Designing a minibinder against an aspartyl protease from Nostocales

An exposed protein strand poses a double chemical problem. Its backbone needs hydrogen-bond partners to replace water, while the surrounding side chains, some oily and some polar, each need a compatible neighbour. Here a 90-residue minibinder faces two such strands on an aspartyl protease from Nostocales.

Target sequence: MELALLVLLMALVIHFPRKSGPARVQRGNSLTPRIEVTFNDDHKEEMILDTGASVTTITQNMAKTLKVKPVGEAVFTLADNKQVKMPLAEVESIEVGGAKVENVLVAIGNVPLLGQSFFGNHEVIIKRDVVEFRE

Starting binder: EDFFEKSPKAKELIEKMKNAKSKKELLKLAQELVEELEKNAKDGEVAEFMYFKHKNILYVIVFSKLVRKDKDGNTVIRFGQLAFRVKLDD

Folding the sequences together gives this model.
């Protein structure tokens, strides 16, 4: 699948089931919200739900385990015009609470963050113990 | 709410980005769009963009989001995302 089509799929193909229940959020001792994410239909990881992240990020170890497809290096331009560079890769799918996105771009970094690139053009409500997705 | 259609200038920039013919032009327009969105942003509204090159195509993704609290104290986030591309050379 061409990368241009993958970008369109991220924007157009995200389908949240209308009747799917909320995704469970765990806060542990640190109150940092964590959520279970399924990659490639078979690999589960606990990720930090990070509304400040524009792109979903995985660790180097996760990238090896998932055998991700490298796509190059992304350059992010922040509000203060500072640029940040991160390796970019493609995973086959990401699923959270019944919501599944295929052919997803992820950055490779130090911390597993679930970010905006998964959420697309949706509204997300973060409650203490659950995350709800709305159109 | 239309993050990307808040102003006539933002709408104009988006149309120009759809028709951009070079990396320089598309990145310039992306920066101008983010600046326009930030100029009219309310508290909790953020805009930024990223770009990457793959197989001789430059991809630019513009992100915008609004973060607020509802009356029960829950965090509510509305996301916006647009993607653009330009072929770099033959």
């Amino acid at each position: 699948m061409e990368l241009a089509l993958l970008v369109l799929l991220m924007a157009l193909v995200i389908h949240f089931p209308r009747k799917s229940g909320p995704a469970r959020v765990q806060r542990g001792n640190s109150l940092t919200p964590r959520i279970e994410v399924t990659f490639n239909d078979d690999h589960k990881e606990e990720m930090i739900l990070d509304t400040g992240a524009s792109v979903t990020t995985i660790t180097q170890n996760m990238a090896k385990t998932l055998k991700v497809k490298p796509v190059g290096e992304a350059v992010f331009t922040l509000a203060d015009n500072k640029q940040v560079k991160m390796p970019l890769a493609e995973v086959e799918s990401i699923e959270v609470g019944g919501a599944k996105v295929e052919n997803v771009l992820v950055a490779i970094g130090n911390v597993p963050l679930l970010g905006q690139s998964f959420f697309g053009n949706h509204e997300v409500i973060i409650k203490r113990d659950v995350v709800e997705f709305r159109e | 709410e239309d993050f990307f259609e808040k102003s006539p200038k933002a709408k104009e920039l988006i149309e120009k980005m759809k028709n951009a013919k070079s990396k320089k032009e598309l990145l310039k327009l992306a920066q101008e769009l983010v600046e326009e969105l930030e100029k009219n942003a309310k508290d909790g509204e953020v805009a930024e963009f990223m770009y990457f090159k793959h197989k001789n195509i430059l991809y630019v993704i513009v992100f915008s989001k609004l973060v607020r609290k509802d009356k029960d104290g829950n965090t509510v986030i509305r996301f916006g995302q647009l993607a653009f591309r330009v072929k770099l050379d033959d």

The binder's first strand pairs with target Val75 and its third with target Val124 and Ile126, while its second meets target Thr51, Ser54 and Gln116. Each step alters the parent sequence, meaning the best design so far, and is judged against it. All structures and effects come from comparing computed interfaces, and none is measured.

(1) F52L in the binder is expected to lower affinity for the target. Binder Phe52, on the first strand, rests against target Ala74, Leu88 and Leu105. The variant has no reliably modelled complex, but leucine plausibly covers this hydrophobic patch less fully than a broad aromatic ring.

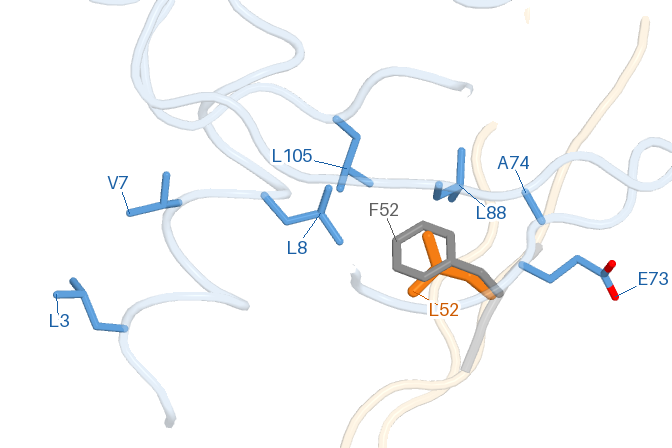
F52L near target Ala74, Leu88 and Leu105, with the old side chain gray, the new one orange and target residues blue. The close-ups each come from a single predicted structure, whose polar contacts are dashed; the discussion ignores those that don't recur across predictions.

(2) In this binder, N74E does not appreciably alter predicted binding. Binder Asn74, on the third strand, touches target Ile125 and Lys127, whereas glutamate keeps only Lys127. Despite the opposite charges, no salt bridge appears.

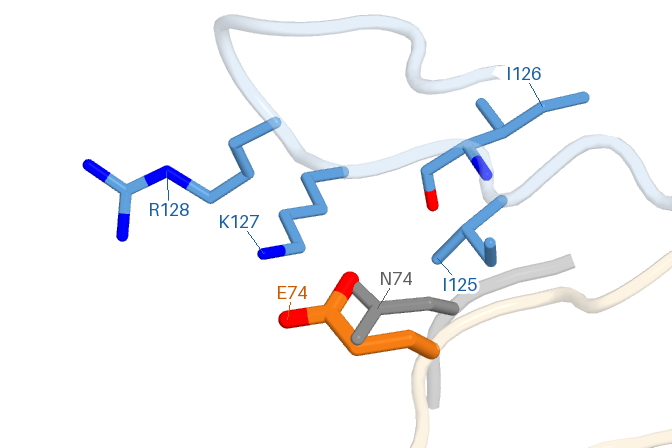
N74E beside target Ile125 and Lys127.

(3) Against the parent sequence, I61F is predicted to leave the binder about as effective. Binder Ile61, on the second strand, has no consistent target partner. Phenylalanine reaches target Val7, but this added hydrophobic contact brings no evident benefit.

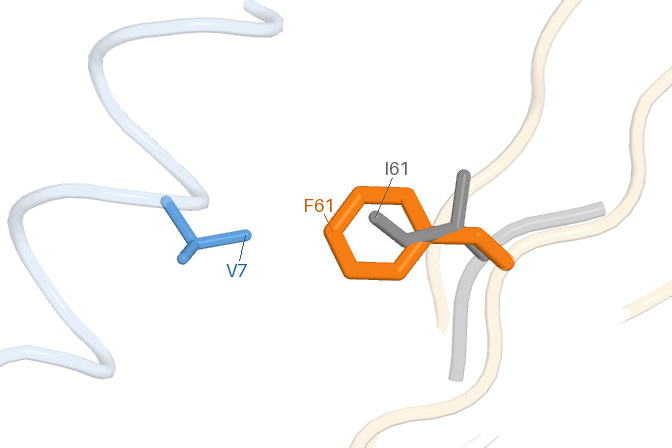
I61F beside target Val7.

(4) For variant I77T, computed affinity is similar to that of the parent sequence. Like isoleucine, binder Thr77 lies against target Thr51 and pairs with the backbone of target Val124. That pairing uses main-chain atoms, which may explain why a smaller, more polar side chain is tolerated.

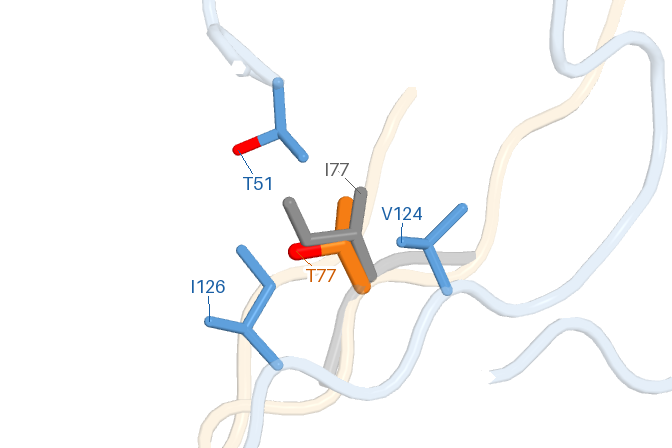
I77T among target Thr51, Val124 and Ile126.

(5) The predicted outcome of F49I+V76Y for engagement of the target is essentially no change. Binder Phe49 only grazes the target, whereas Ile49 forms a backbone hydrogen bond with target Thr77, and binder Met50 gains target Ala74. Binder Tyr76 keeps valine's contact with target Ile125 but loses Glu123, whose salt bridge to binder Arg68 also disappears. Gains and losses may cancel.

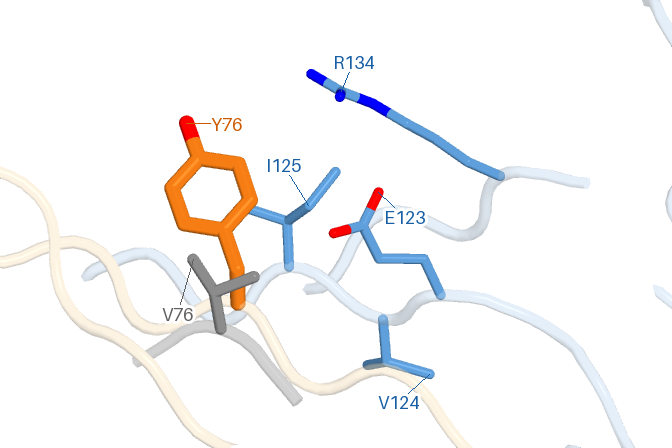
V76Y beside target Glu123 and Ile125.

(6) The N74W+F79H variant is predicted to bind more weakly than the parent sequence. Binder Asn74 touches target Ile125 and Lys127, while binder Phe79 contacts target Gln116, Phe119 and Val124 and pairs with the His122 backbone. The variant's placement is uncertain. Either tryptophan's bulk or histidine's polarity could be responsible.

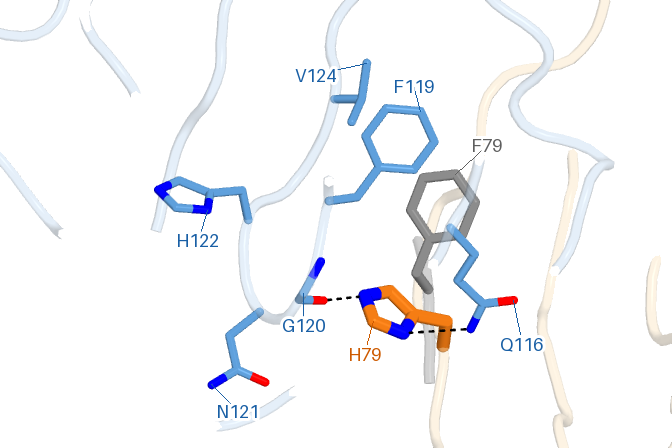
F79H near target Gln116, Phe119, His122 and Val124.

(7) T75M in the binder is expected to leave affinity for the target intact. Methionine preserves threonine's backbone bond to target Ile126 and adds packing against that residue. Elsewhere, binder Lys55 gains a salt bridge to target Glu2 and binder His54 leaves target Val71, with no clear net effect.

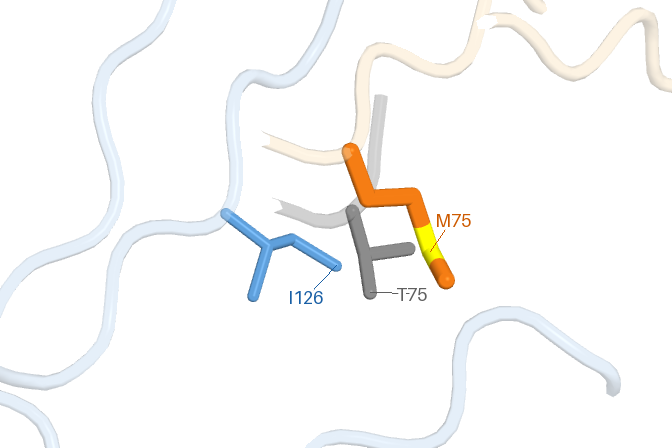
T75M beside target Ile126.

(8) In this binder, I77H makes little difference to modelled binding. Histidine retains isoleucine's links to target Thr51 and Val124 and also reaches Ile126. Binder Ser64 and Gly80 lose their hydrogen bonds to target Gln116, and binder His54 loses target Val71, perhaps offsetting the extra packing.

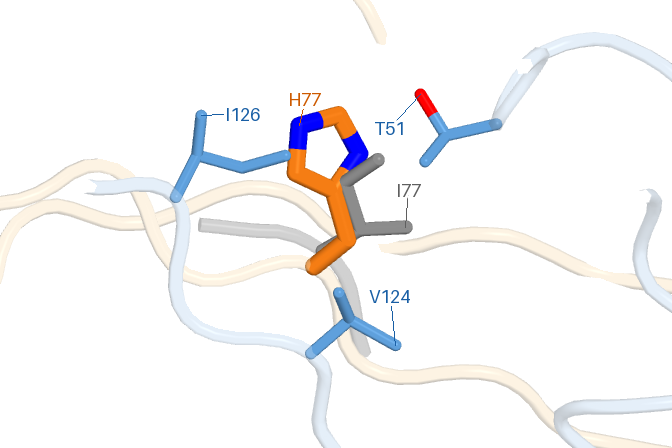
I77H among target Thr51, Val124 and Ile126.

(9) Against the parent sequence, K65Y is predicted to make a much poorer binder. Binder Lys65, on the second strand, donates a hydrogen bond to the backbone of target Thr51. No dependable arrangement emerges with tyrosine, whose rigid, neutral ring is probably a poor substitute for a flexible cation reaching into this loop.

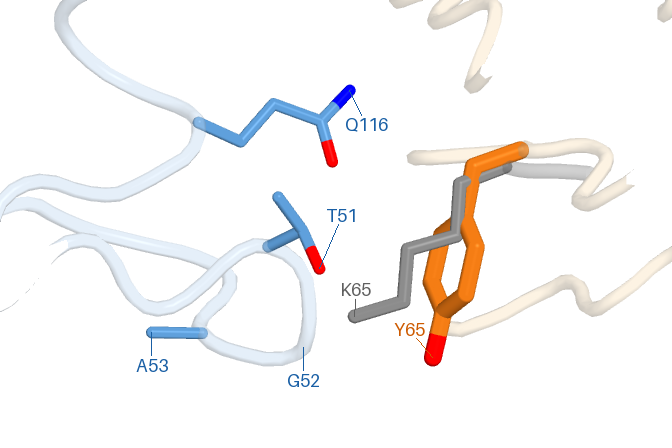
K65Y near target Thr51, Gly52, Ala53 and Gln116.

(10) Variant S64T+F79Y has a computed affinity close to that of the parent sequence. Binder Thr64 keeps serine's backbone hydrogen bond to target Gln116. Binder Tyr79 reproduces phenylalanine's contacts with target Gln116, Phe119, His122 and Val124, so the added methyl and hydroxyl groups both seem to be accommodated.

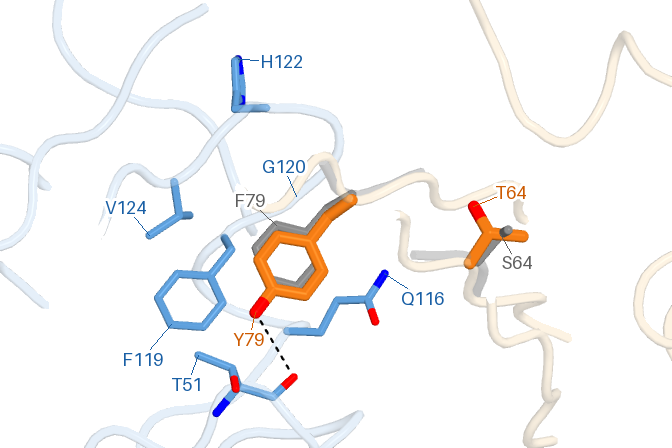
S64T+F79Y near target Thr51, Gln116, Phe119 and Val124.

(11) The expected outcome of K65F+F79Q is a loss of target engagement. Phenylalanine cannot donate the hydrogen bond that binder Lys65 makes to target Thr51, and glutamine puts an amide where binder Phe79 meets target Phe119 and Val124. The new contacts are unresolved. The result echoes K65Y, although either change could contribute.

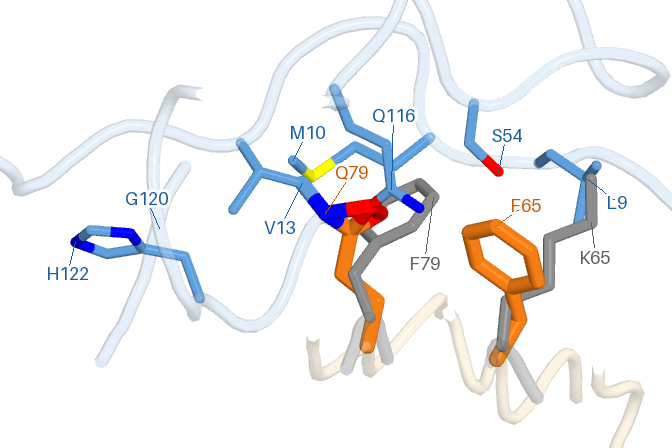
K65F+F79Q with target Ser54, Gln116, Gly120 and His122.

(12) Compared with the parent sequence, the F63H+I77M variant binds more weakly in the prediction. Binder Phe63 lies against target Ser54 and Gln116, and binder Ile77 against target Thr51, but the variant cannot be placed with confidence. The tolerance of threonine and histidine at position 77 casts suspicion on F63H, though neither change is isolated.

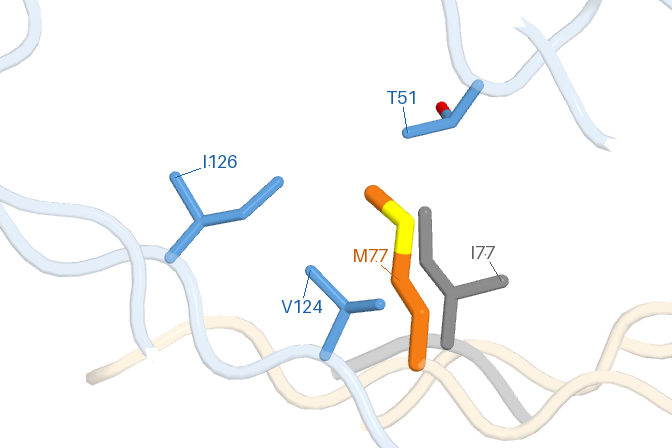
I77M among target Thr51, Val124 and Ile126.

(13) Y51H+I77V in the binder is expected to raise affinity for the target greatly, and both changes enter the parent sequence. Binder His51 keeps tyrosine's backbone pairing and packing with target Val75, and binder Val77 keeps isoleucine's links to target Thr51 and Val124. The one addition, binder Val34 against target Ala79, hardly explains so large a gain, and neither change can be credited alone.

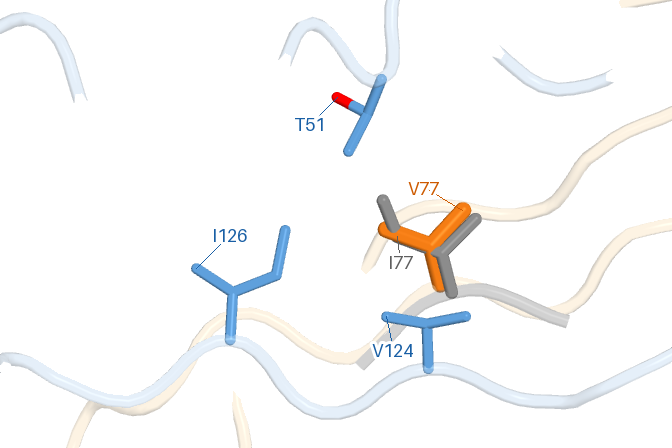
I77V among target Thr51, Val124 and Ile126.

(14) In this binder, F49Y+F52Y leaves predicted binding much as it is. Binder residue 49, now paired with target Thr77 in the parent sequence, stays paired as tyrosine. Binder Tyr52 keeps phenylalanine's current partners, target Val71, Leu88 and Leu105, and adds Ala74, consistent with this patch suiting aromatic rings. Binder Val34 loses target Ala79, and binder Lys65 its bond to target Thr51.

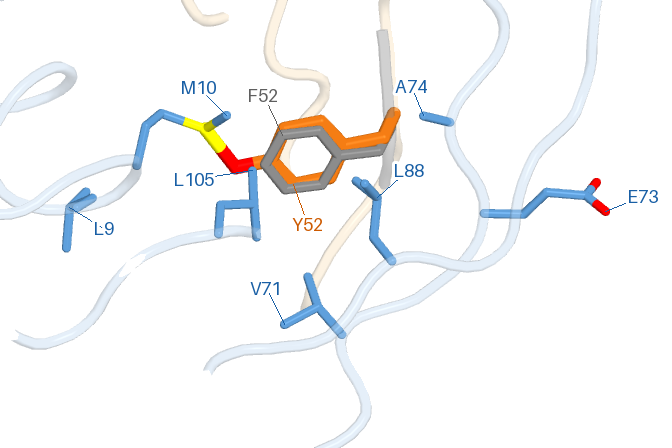
F52Y near target Val71, Ala74, Leu88 and Leu105.

(15) Against the parent sequence, K65R is predicted to give a better binder, and it is carried forward. Lysine touches target Thr51 and bonds to its backbone. Arginine keeps that bond, adds hydrogen bonds to target Ser54 and the Gly52 backbone, and lies against Gly52. Its guanidinium group offers several donors to one loop, which probably outweighs the lost contact between binder Val34 and target Ala79.

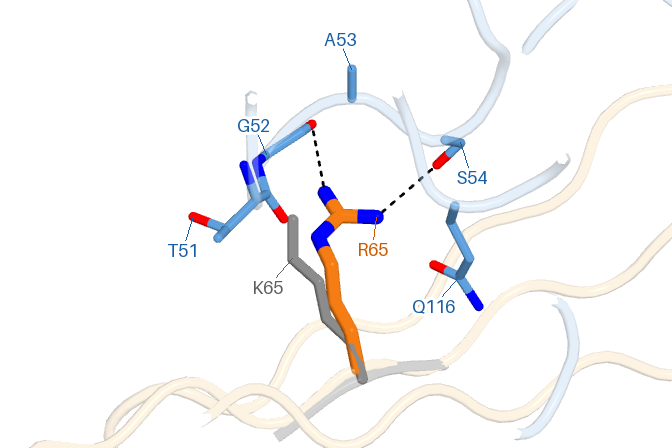
K65R beside target Thr51, Gly52 and Ser54.

(16) For variant F79V, computed affinity is higher, and valine joins the parent sequence. Binder Val79 keeps target Gln116 and gains Ser117, giving up phenylalanine's contacts with Phe119, Val124 and the His122 backbone. Binder Phe63 shifts from target Gln116 to Ser117, and binder Ser64 and Gly80 lose their bonds to Gln116. Meanwhile, binder Gln31 and Val34, on the second helix, engage target Ala79. The compact side chain may let the binder settle differently against the target.

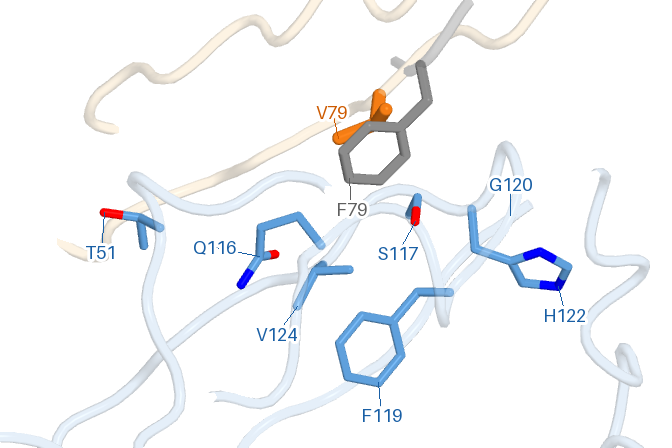
F79V near target Gln116, Ser117, Phe119 and Val124.

(17) The predicted outcome of E48Q for engagement of the target is a large loss. Like glutamate, binder Gln48 bonds to target Ser54 and touches Leu78. However, binder Arg65 loses its bond to Ser54, and binder Tyr59 and Ile61 leave target Leu9 and Leu12. New contacts from binder Phe63 to target Gln116 and binder Gln81 to target Asn121 do not compensate. Since Glu48 and Arg65 both reach Ser54, the negative charge may help position the arginine.

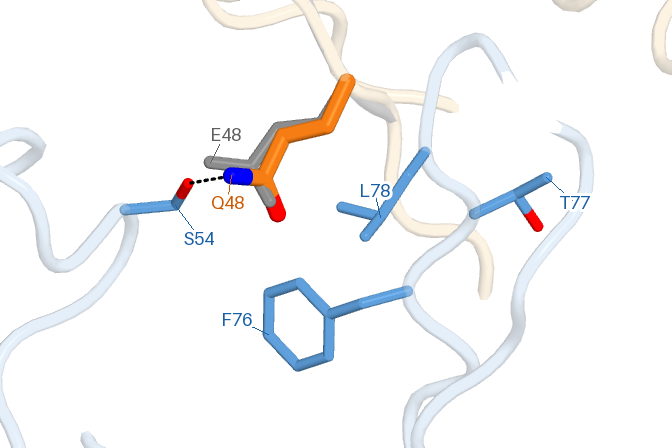
E48Q near target Ser54, Phe76, Thr77 and Leu78.

The best design overall comes from step 16 and carries Y51H+K65R+I77V+F79V. It is predicted to bind far better than the starting binder, through a confidently modelled interface.

Final binder: EDFFEKSPKAKELIEKMKNAKSKKELLKLAQELVEELEKNAKDGEVAEFMHFKHKNILYVIVFSRLVRKDKDGNTVVRVGQLAFRVKLDD

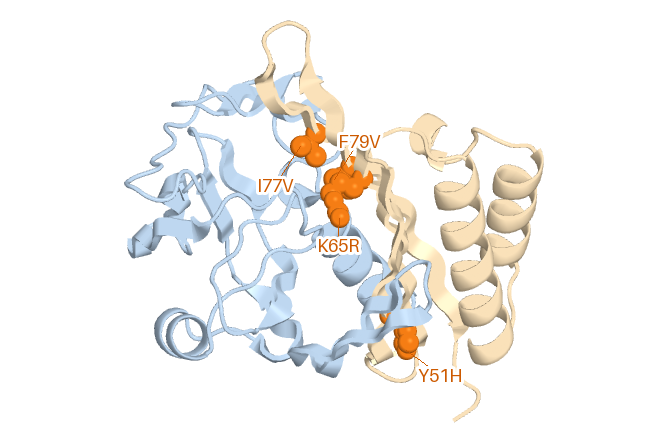
The final complex, with the target pale blue, the binder pale orange and side chains that differ from the start as orange spheres.

The predictions favor a binder that pairs with both target strands, through binder residues 49 and 51 at target Thr77 and Val75, and residues 75 and 77 at target Ile126 and Val124. These backbone-paired positions accept varied side chains, with His51 and Val77 favored as a pair. The hydrophobic patch around target Leu88 and Leu105 prefers an aromatic ring at binder position 52. The target loop from Thr51 to Ser54 is best served by arginine at binder position 65, together with glutamate at 48. Beside target Gln116 and Ser117, a compact valine is preferred at binder position 79, and Phe63 is prudently retained.

The same predictions argue against leucine at binder position 52, an aromatic ring at 65 and a neutral amide at 48. Histidine at 63 or 79, glutamine at 79, tryptophan at 74 and methionine at 77 are less certain liabilities, since each appears only alongside another change. Larger side chains at 61, 75 or 77 add contacts without a clear gain in expected affinity.